# Editing a minibinder against a rhodanese-like protein

An isoleucine sits among charged helical side chains at the binding site of our target, a rhodanese-like domain-containing protein from Gammaproteobacteria. Every structure and binding outcome discussed here is computed rather than measured.

Target sequence: MSVNWISPAQFSELNLSLKNDILCLDIRSEQEHQLSHIPGSCLVTPHNIAHVRAESLLVYCQSGIRTERLSQTLENLQNKQIYLLEGGLDAWKAKGMKTQG

Starting binder, 92 residues: DSSATMVLYDANGNVIDSVELKSIKYFRRAARKLAKKAGVRLVAANAQFVQRLEDGRGLFAWAVKFVDKDGNKAFADGEITVPPSDSTIEDD

Modelled complex:
């Protein structure tokens, strides 16, 4: 299974080399992204996730619901390791992790 | 004044059912109504204020997750704009 949930705490505890290889993708709207987002994350539409060249991805929305809806579609993407952020940006903020915007 | 349709999709993207969302104020009530209508259980709901439009209306983004009796997942998500008076979401 190429799609796995990861909590903000689990993500923060990854080895630095693994984190450096993971590109964060925000699937929310541009307006949501501008309001607040994970630093360094790229705003993408769900359709365009397949075109991202990074092999390891962290995909997130506000609460995790929209990313969960996409999980079956994301499993069809071959040659990618996809993490879904458990609890989305809400959980990220609740853990005190940095945001930009 | 605007409204949205809360359209329930199964995991394959097929439409299962829908209800009208007249305002974000009634977001949770609409989600519970859709659950009852479609015979599924509401398991998660989230709504987020996104921005204030130039005319004073608020733009909200929302998403809902359901499961049926067999554990199959179903989802709805969308946006809605509402007048300033409707910016508080009712719990029940």
């Amino acid at each position: 299974m190429s799609v796995n949930w990861i909590s903000p705490a689990q993500f923060s505890e990854l080895n630095l080399s693994l984190k450096n290889d993971i590109l964060c993708l925000d699937i929310r709207s541009e307006q949501e992204h501008q309001l607040s987002h994970i630093p360094g994350s790229c705003l993408v539409t769900p359709h365009n996730i397949a075109h991202v060249r990074a092999e390891s991805l962290l995909v997130y929305c506000q609460s995790g619901i929209r990313t969960e809806r996409l999980s079956q579609t994301l499993e069809n993407l071959q040659n990618k390791q996809i993490y879904l952020l458990e609890g989305g940006l809400d959980a990220w903020k609740a853990k005190g992790m940095k945001t930009q915007g | 004044d605007s409204s949205a349709t809360m359209v329930l999709y199964d995991a394959n993207g097929n439409v299962i059912d829908s209800v009208e969302l007249k305002s974000i104020k009634y977001f949770r009530r609409a989600a519970r109504k859709l659950a009852k209508k479609a015979g599924v259980r509401l398991v998660a709901a989230n709504a987020q204020f996104v921005q204030r439009l130039e005319d004073g209306r608020g733009l909200f983004a929302w998403a809902v997750k359901f499961v049926d009796k067999d554990g199959n997942k179903a989802f709805a998500d969308g946006e809605i704009t509402v007048p300033p008076s409707d910016s508080t979401i009712e719990d029940d």

The binder's strands face the target's I65, its helical neighbours R66, E68 and R69, loop residues Q62 and S63, and nearby Q31, E32 and D90. Each round edits the parent sequence, meaning the best binder so far, and is compared with it.

## Round 1: A11R

Problem: The binder's loop residue A11 grazes the target's Q72. What does arginine do here?

Solution: Predicted binding is essentially unchanged. Despite its length, R11 also only brushes Q72. The parent sequence stays.

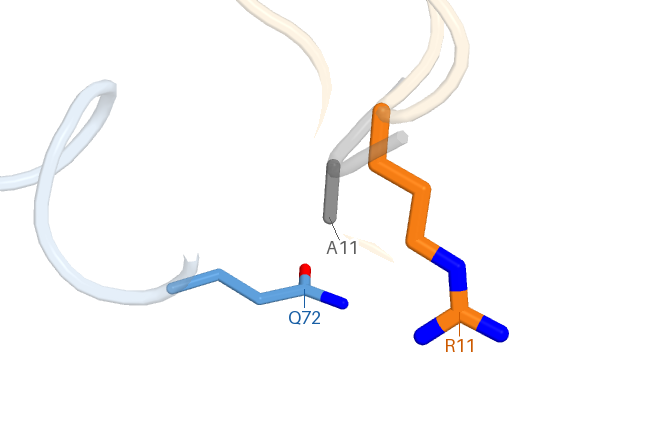
A11R beside Q72, with the old side chain gray, the new one orange and target residues blue. Throughout, dashed lines are the polar contacts of just the one model drawn; the discussion ignores those that don't recur across predictions.

## Round 2: Q48F/V64A

Problem: Binder Q48, on strand 3, rests against target Q62, while V64, on strand 4, skims I65. How does this pair of edits fare?

Solution: Predicted binding is weaker, and both edits are dropped. No reliable pose emerges, so contacts cannot explain the loss.

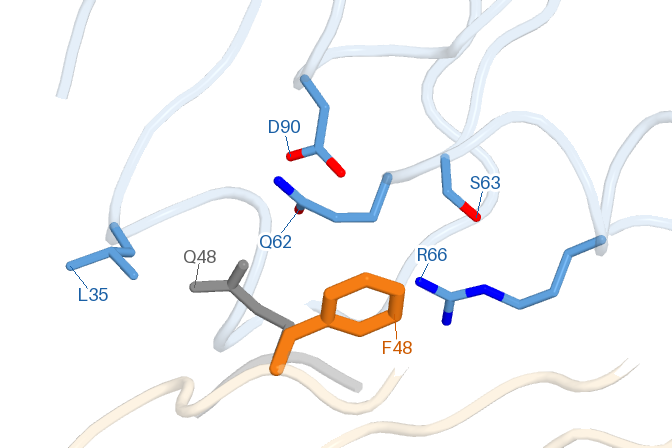
Q48F with target L35, Q62, S63, R66 and D90.

## Round 3: Q48H

Problem: What if binder Q48, lying against target Q62, becomes histidine?

Solution: Predicted binding is much stronger, and Q48H is kept. H48 still packs against Q62 and now hydrogen-bonds to it and to target E32. A compact ring able to donate and accept hydrogen bonds probably suits this polar patch. The gain comes even though binder A44 leaves I65, N46 loses its bond to D90, and E79 approaches the like-charged E32.

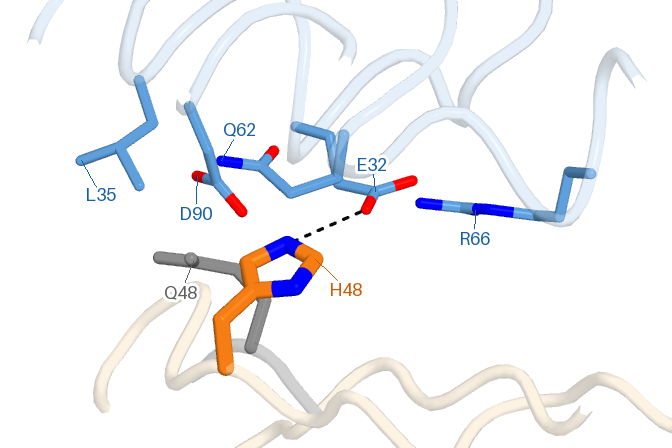
Q48H with target E32, L35, Q62, R66 and D90.

## Round 4: Y9R/N46H

Problem: Binder Y9, on strand 1, leans on target R69, and N46, on strand 3, on S63 and I65. What follows from changing both?

Solution: The variant is level by the score and is not adopted. H46 touches Q62 and S63 and hydrogen-bonds to D90. R9 finds no stable partner, perhaps repelled by R69, and binder K73 stops packing on E68. Gains and losses may cancel.

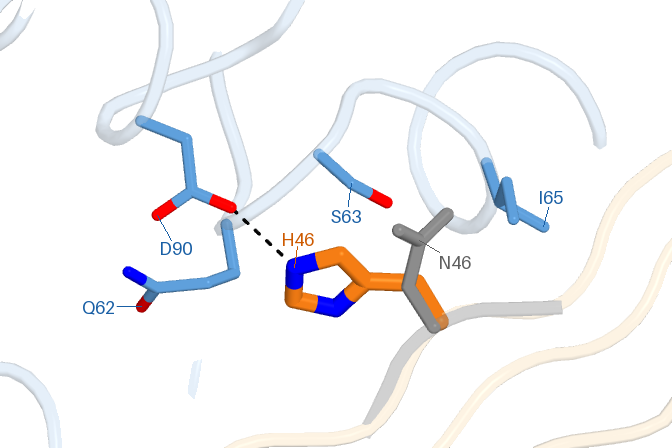
N46H with target Q62, S63, I65 and D90.

## Round 5: G13D/N46H

Problem: Binder G13, in a loop, has no lasting target contact, and N46 meets S63 and I65. How does this combination compare?

Solution: It is superior by the score, and both edits carry forward. D13 forms a salt bridge with target R69, and H46 makes the same contacts as in round 4. Binder A44 returns to I65, while K73 loses its packing on E68. Offering R69 an opposite charge plausibly helps, but neither edit is tested alone.

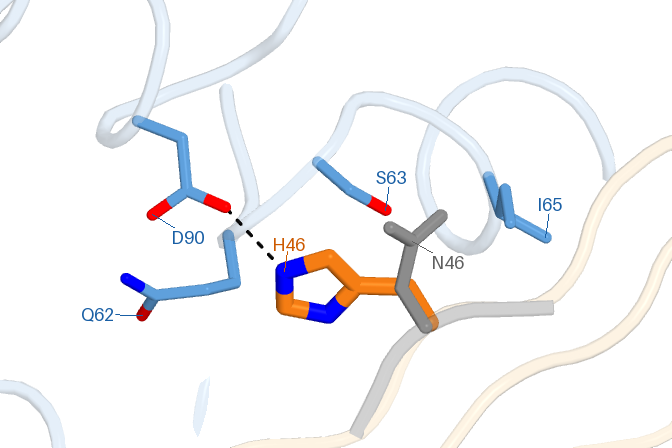
N46H among target Q62, S63, I65 and D90.

## Round 6: V7I

Problem: Binder V7, on strand 1, makes no consistent target contact. Does an extra carbon matter?

Solution: Predicted binding holds steady, probably because I7 does not engage the target either. V7 remains.

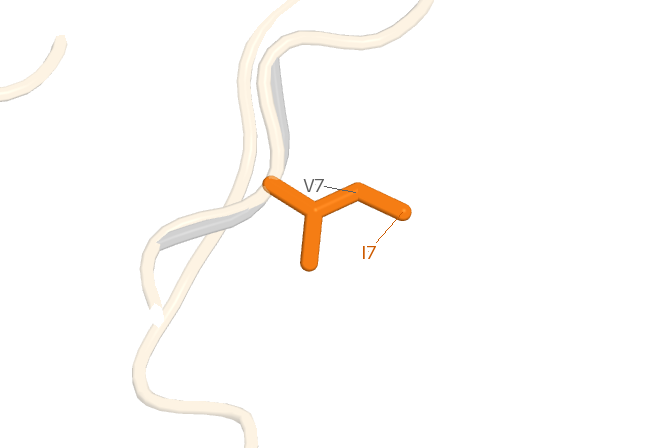
V7I, with no target residue near enough to draw.

## Round 7: A63M/V64I

Problem: On strand 4, binder A63 packs against target I65, and V64 grazes it. What happens when both grow?

Solution: The pair is expected to hurt greatly and is discarded. M63 reaches I65 and R66, while I64 stays peripheral. Binder K73 regains packing on E68, but A44 leaves I65 and H48 loses its bond to Q62. Extra bulk may push a close-fitting sheet out of position.

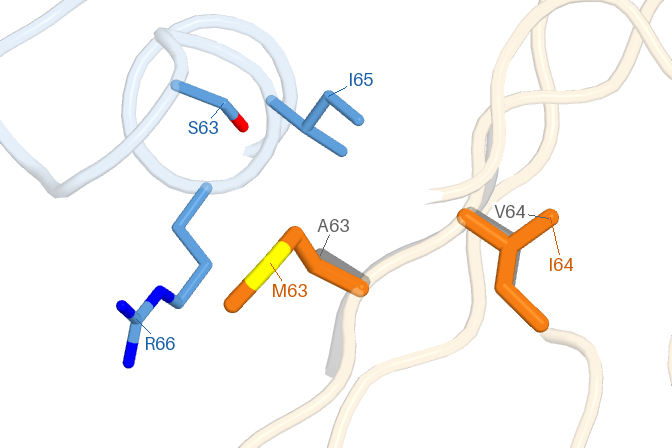
A63M/V64I with target S63, I65 and R66.

## Round 8: A45F

Problem: Binder A45, on strand 3, only skims target I65. What does an aromatic ring change?

Solution: Predicted binding is about the same, so A45 stays. F45 hardly meets I65, and binder A44 loses that contact. Side chains alternate sides along a strand, so this one may point away.

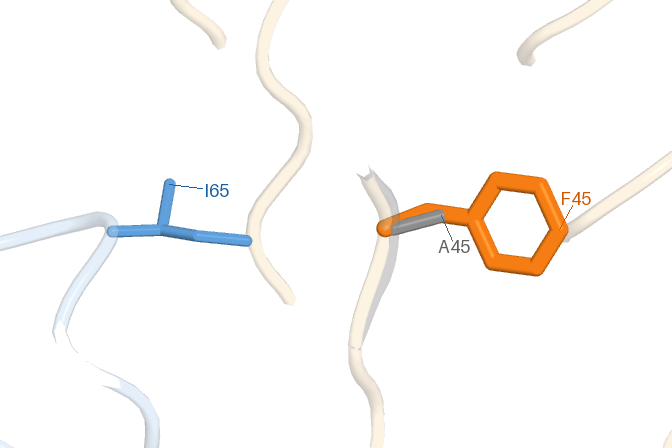
A45F near target I65.

## Round 9: Y9E/A11R

Problem: Binder Y9 rests on target R69, and A11 brushes Q72. How do glutamate and arginine fare together?

Solution: Predicted binding is stronger, and both edits join the parent sequence. E9 forms a salt bridge with R69, while binder D13 loses its own. R11 hydrogen-bonds to target S71 and the backbone of E68 and R69. It also packs against Q72 and bonds to it through its own backbone.

A11R alone changed little in round 1, so its surroundings seem to matter. Replacing tyrosine may give it room, though the parent sequence has also changed since then.

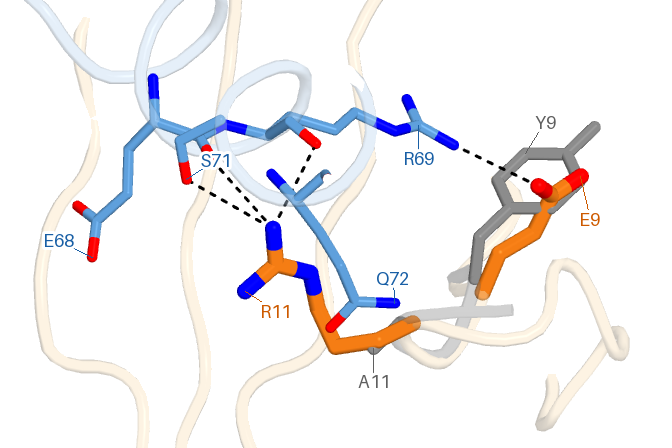
Y9E/A11R with target E68, R69, S71 and Q72.

## Round 10: V50I

Problem: Binder V50, on strand 3, lies against target Q31 and E32. Does isoleucine differ?

Solution: The two are comparable by the score. I50 covers the same residues, suggesting that valine is already large enough, and V50 is retained.

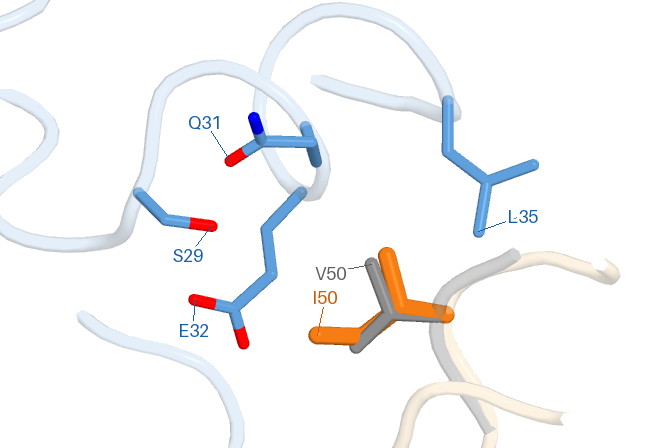
V50I with target S29, Q31, E32 and L35.

## Round 11: N12F/E79V

Problem: Binder loop residue N12 grazes target Q72, and E79, on strand 5, sits near the like-charged E32. What do hydrophobic replacements do?

Solution: Predicted binding is far weaker, and neither is kept. Neither new residue holds a target contact, and R11 loses its bonds to E68, S71 and Q72. Any relief of repulsion seems outweighed, perhaps by a disturbed loop, but the edits cannot be separated.

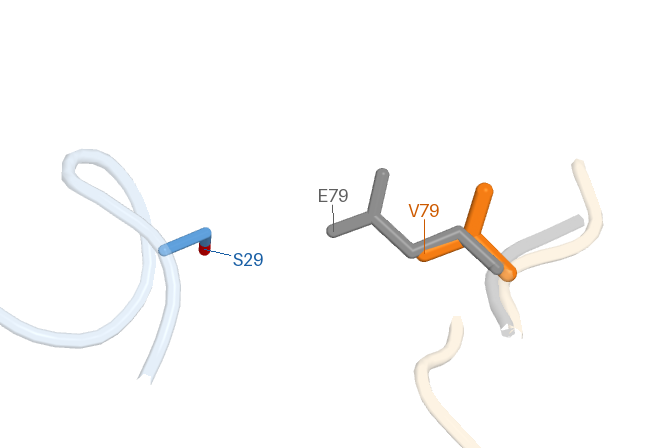
E79V near target S29.

## Round 12: A63T/F75L

Problem: Binder A63 touches target I65, and F75, on strand 5, spans I65, E68 and R69. How do threonine and leucine compare?

Solution: They are markedly inferior by the score and are dropped. The complex cannot be placed with confidence. Crowding at position 63 and loss of the broad ring at 75 are both possible causes.

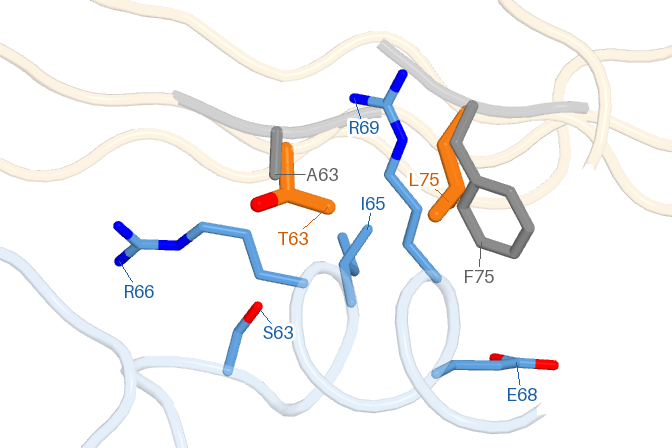
A63T/F75L laid onto the parent sequence's pose, with target S63, I65, R66, E68 and R69.

## Round 13: H46K

Problem: Binder H46 packs against target Q62 and S63 and hydrogen-bonds to D90. What does lysine do?

Solution: The edit is expected to make little difference, and H46 stays. K46 lies against S63 and I65 without bonding to D90, so that bond appears replaceable.

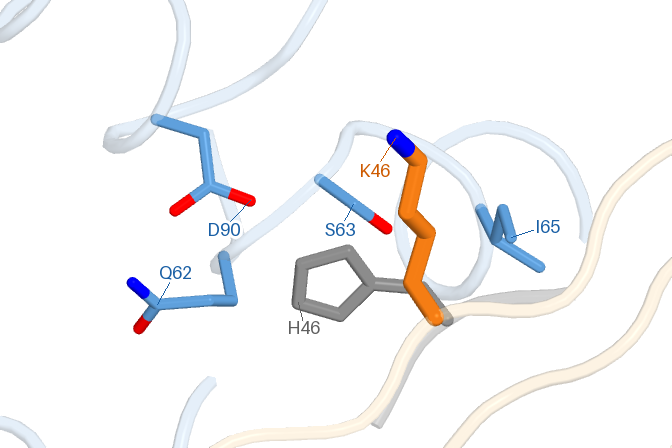
H46K with target Q62, S63, I65 and D90.

## Round 14: F75Y

Problem: Binder F75 covers target I65, E68 and R69. What comes of adding a hydroxyl?

Solution: It is expected to hurt, so F75 remains. Y75 hydrogen-bonds to E68 and still packs on E68 and R69, but leaves I65; binder L59 picks up Q31. The new bond probably fails to repay the lost hydrophobic contact.

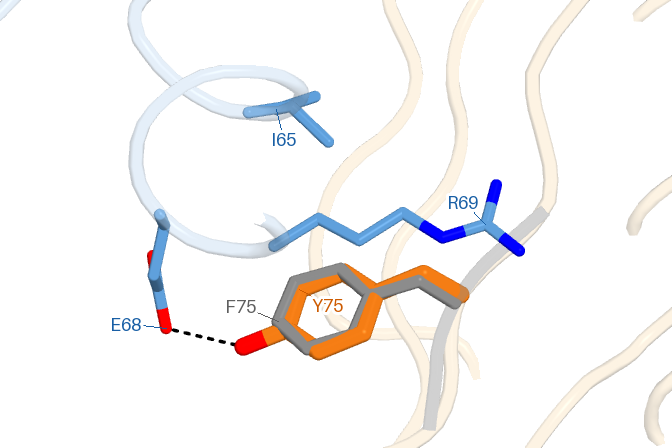
F75Y with target I65, E68 and R69.

## Round 15: H46N/F75W

Problem: Binder H46 meets target Q62, S63 and D90, while F75 meets I65, E68 and R69. How do asparagine and tryptophan fare?

Solution: Predicted binding is much weaker, and both edits are discarded. N46 keeps only S63, and W75 only R69. Binder D13 regains its bridge to R69, but R11 loses its bonds to E68, S71 and Q72. The larger ring may fit poorly, though H46N could also contribute.

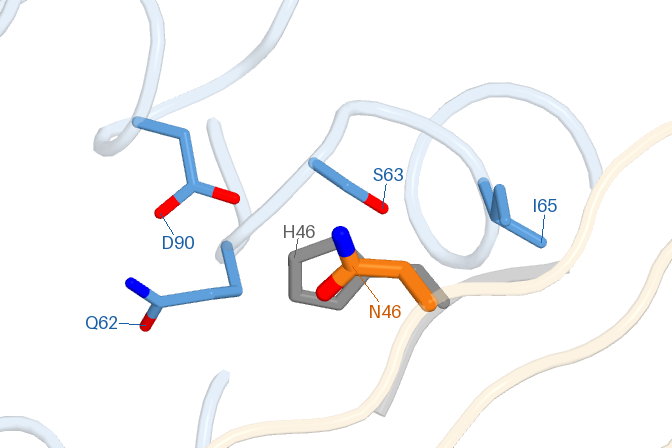
H46N with target Q62, S63, I65 and D90.

## Round 16: A76E/D77I

Problem: On strand 5, binder A76 skims target R69, while D77 packs on R66 and forms a salt bridge with R69. What if the acid moves over one position?

Solution: The variant is far inferior by the score and is set aside. There is no dependable pose to inspect. Removing the acid beside two arginines is a plausible cause, but A76E may share responsibility.

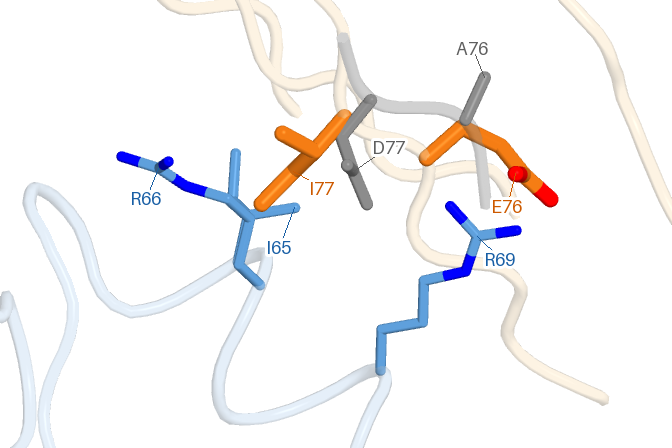
A76E/D77I laid onto the parent sequence's pose, with target I65, R66 and R69.

## Round 17: D77E

Problem: Binder D77 contacts target R66 and pairs with R69. Does a longer acid behave differently?

Solution: Predicted binding is weaker, and D77 stays. E77 keeps the salt bridge and packs on both arginines, and binder D13 also pairs with R69. However, R11 trades its bonds to E68 and S71, and its backbone bond to Q72, for a different bond to Q72. The added length may shift R69 and unsettle that network.

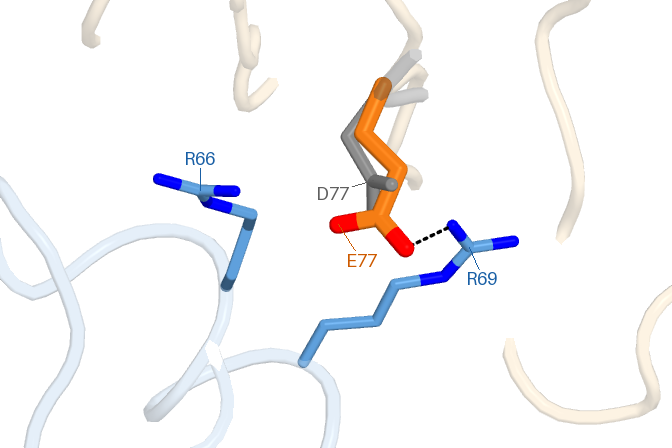
D77E with target R66 and R69.

## Round 18: A63H/K73V

Problem: Binder A63 rests on target I65, and K73, on strand 5, forms a salt bridge with E68. What follows from replacing both?

Solution: The pair is expected to hurt severely and is not kept. H63 touches I65 and R66, while V73 hardly reaches E68. Binder H48 gains contacts with E32 and R66, and D13 with R69, but H46 loses S63 and D90, and R11 its backbone bond to Q72. Crowding, the missing salt bridge or both may be responsible.

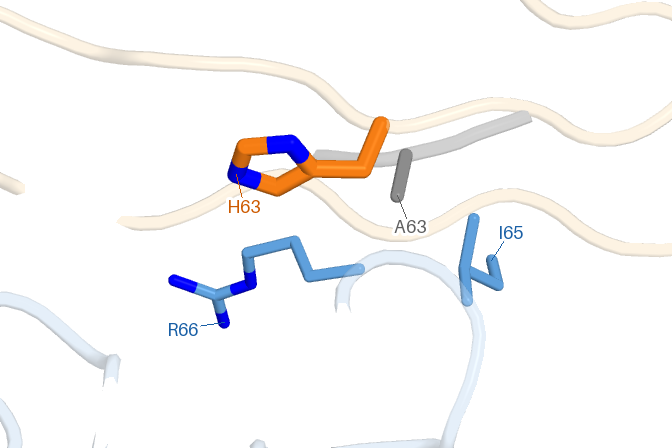
A63H with target I65 and R66.

## What this target wants

The best design comes from round 9 and carries Y9E/A11R/G13D/N46H/Q48H. Its interface is modelled with confidence, and its predicted binding is far stronger than the starting binder's.

Final sequence: DSSATMVLEDRNDNVIDSVELKSIKYFRRAARKLAKKAGVRLVAAHAHFVQRLEDGRGLFAWAVKFVDKDGNKAFADGEITVPPSDSTIEDD

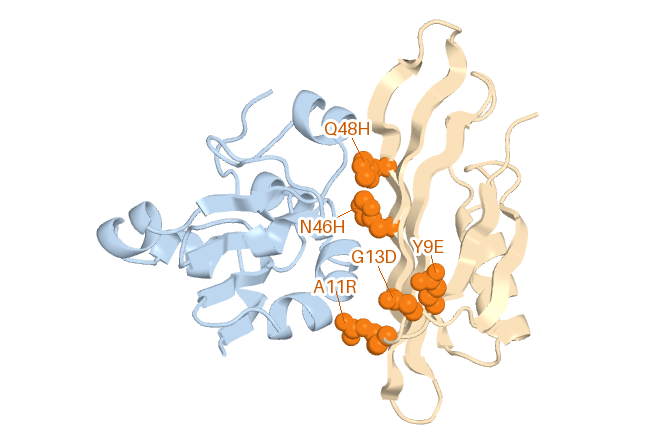
The final complex, with the target pale blue, the binder pale orange and side chains that differ from the start as orange spheres.

The predictions favor a close hydrophobic fit over target I65, supplied by binder A44, A63 and F75, surrounded by matched polar groups. Histidine at binder position 48, bonding to target E32 and Q62, gives the clearest single gain. Target R69 is best met by acids, glutamate at binder position 9 and the shorter aspartate at 77, while binder K65 and K73 pair with target E68. Alongside E9, binder R11 ties down the helix from E68 to Q72.

There is more freedom at binder position 46, which accepts histidine or lysine, and at 50, where valine or isoleucine covers target Q31 and E32 next to binder Q51. The enlargements at 7 and 45 bring no predicted benefit.

The predictions argue against replacing F75, lengthening or removing the acid at 77, disturbing R11's hydrogen bonds, or enlarging A63, although that last change is only seen alongside other edits. Here an added contact is often expected to be worth less than the existing ones it displaces.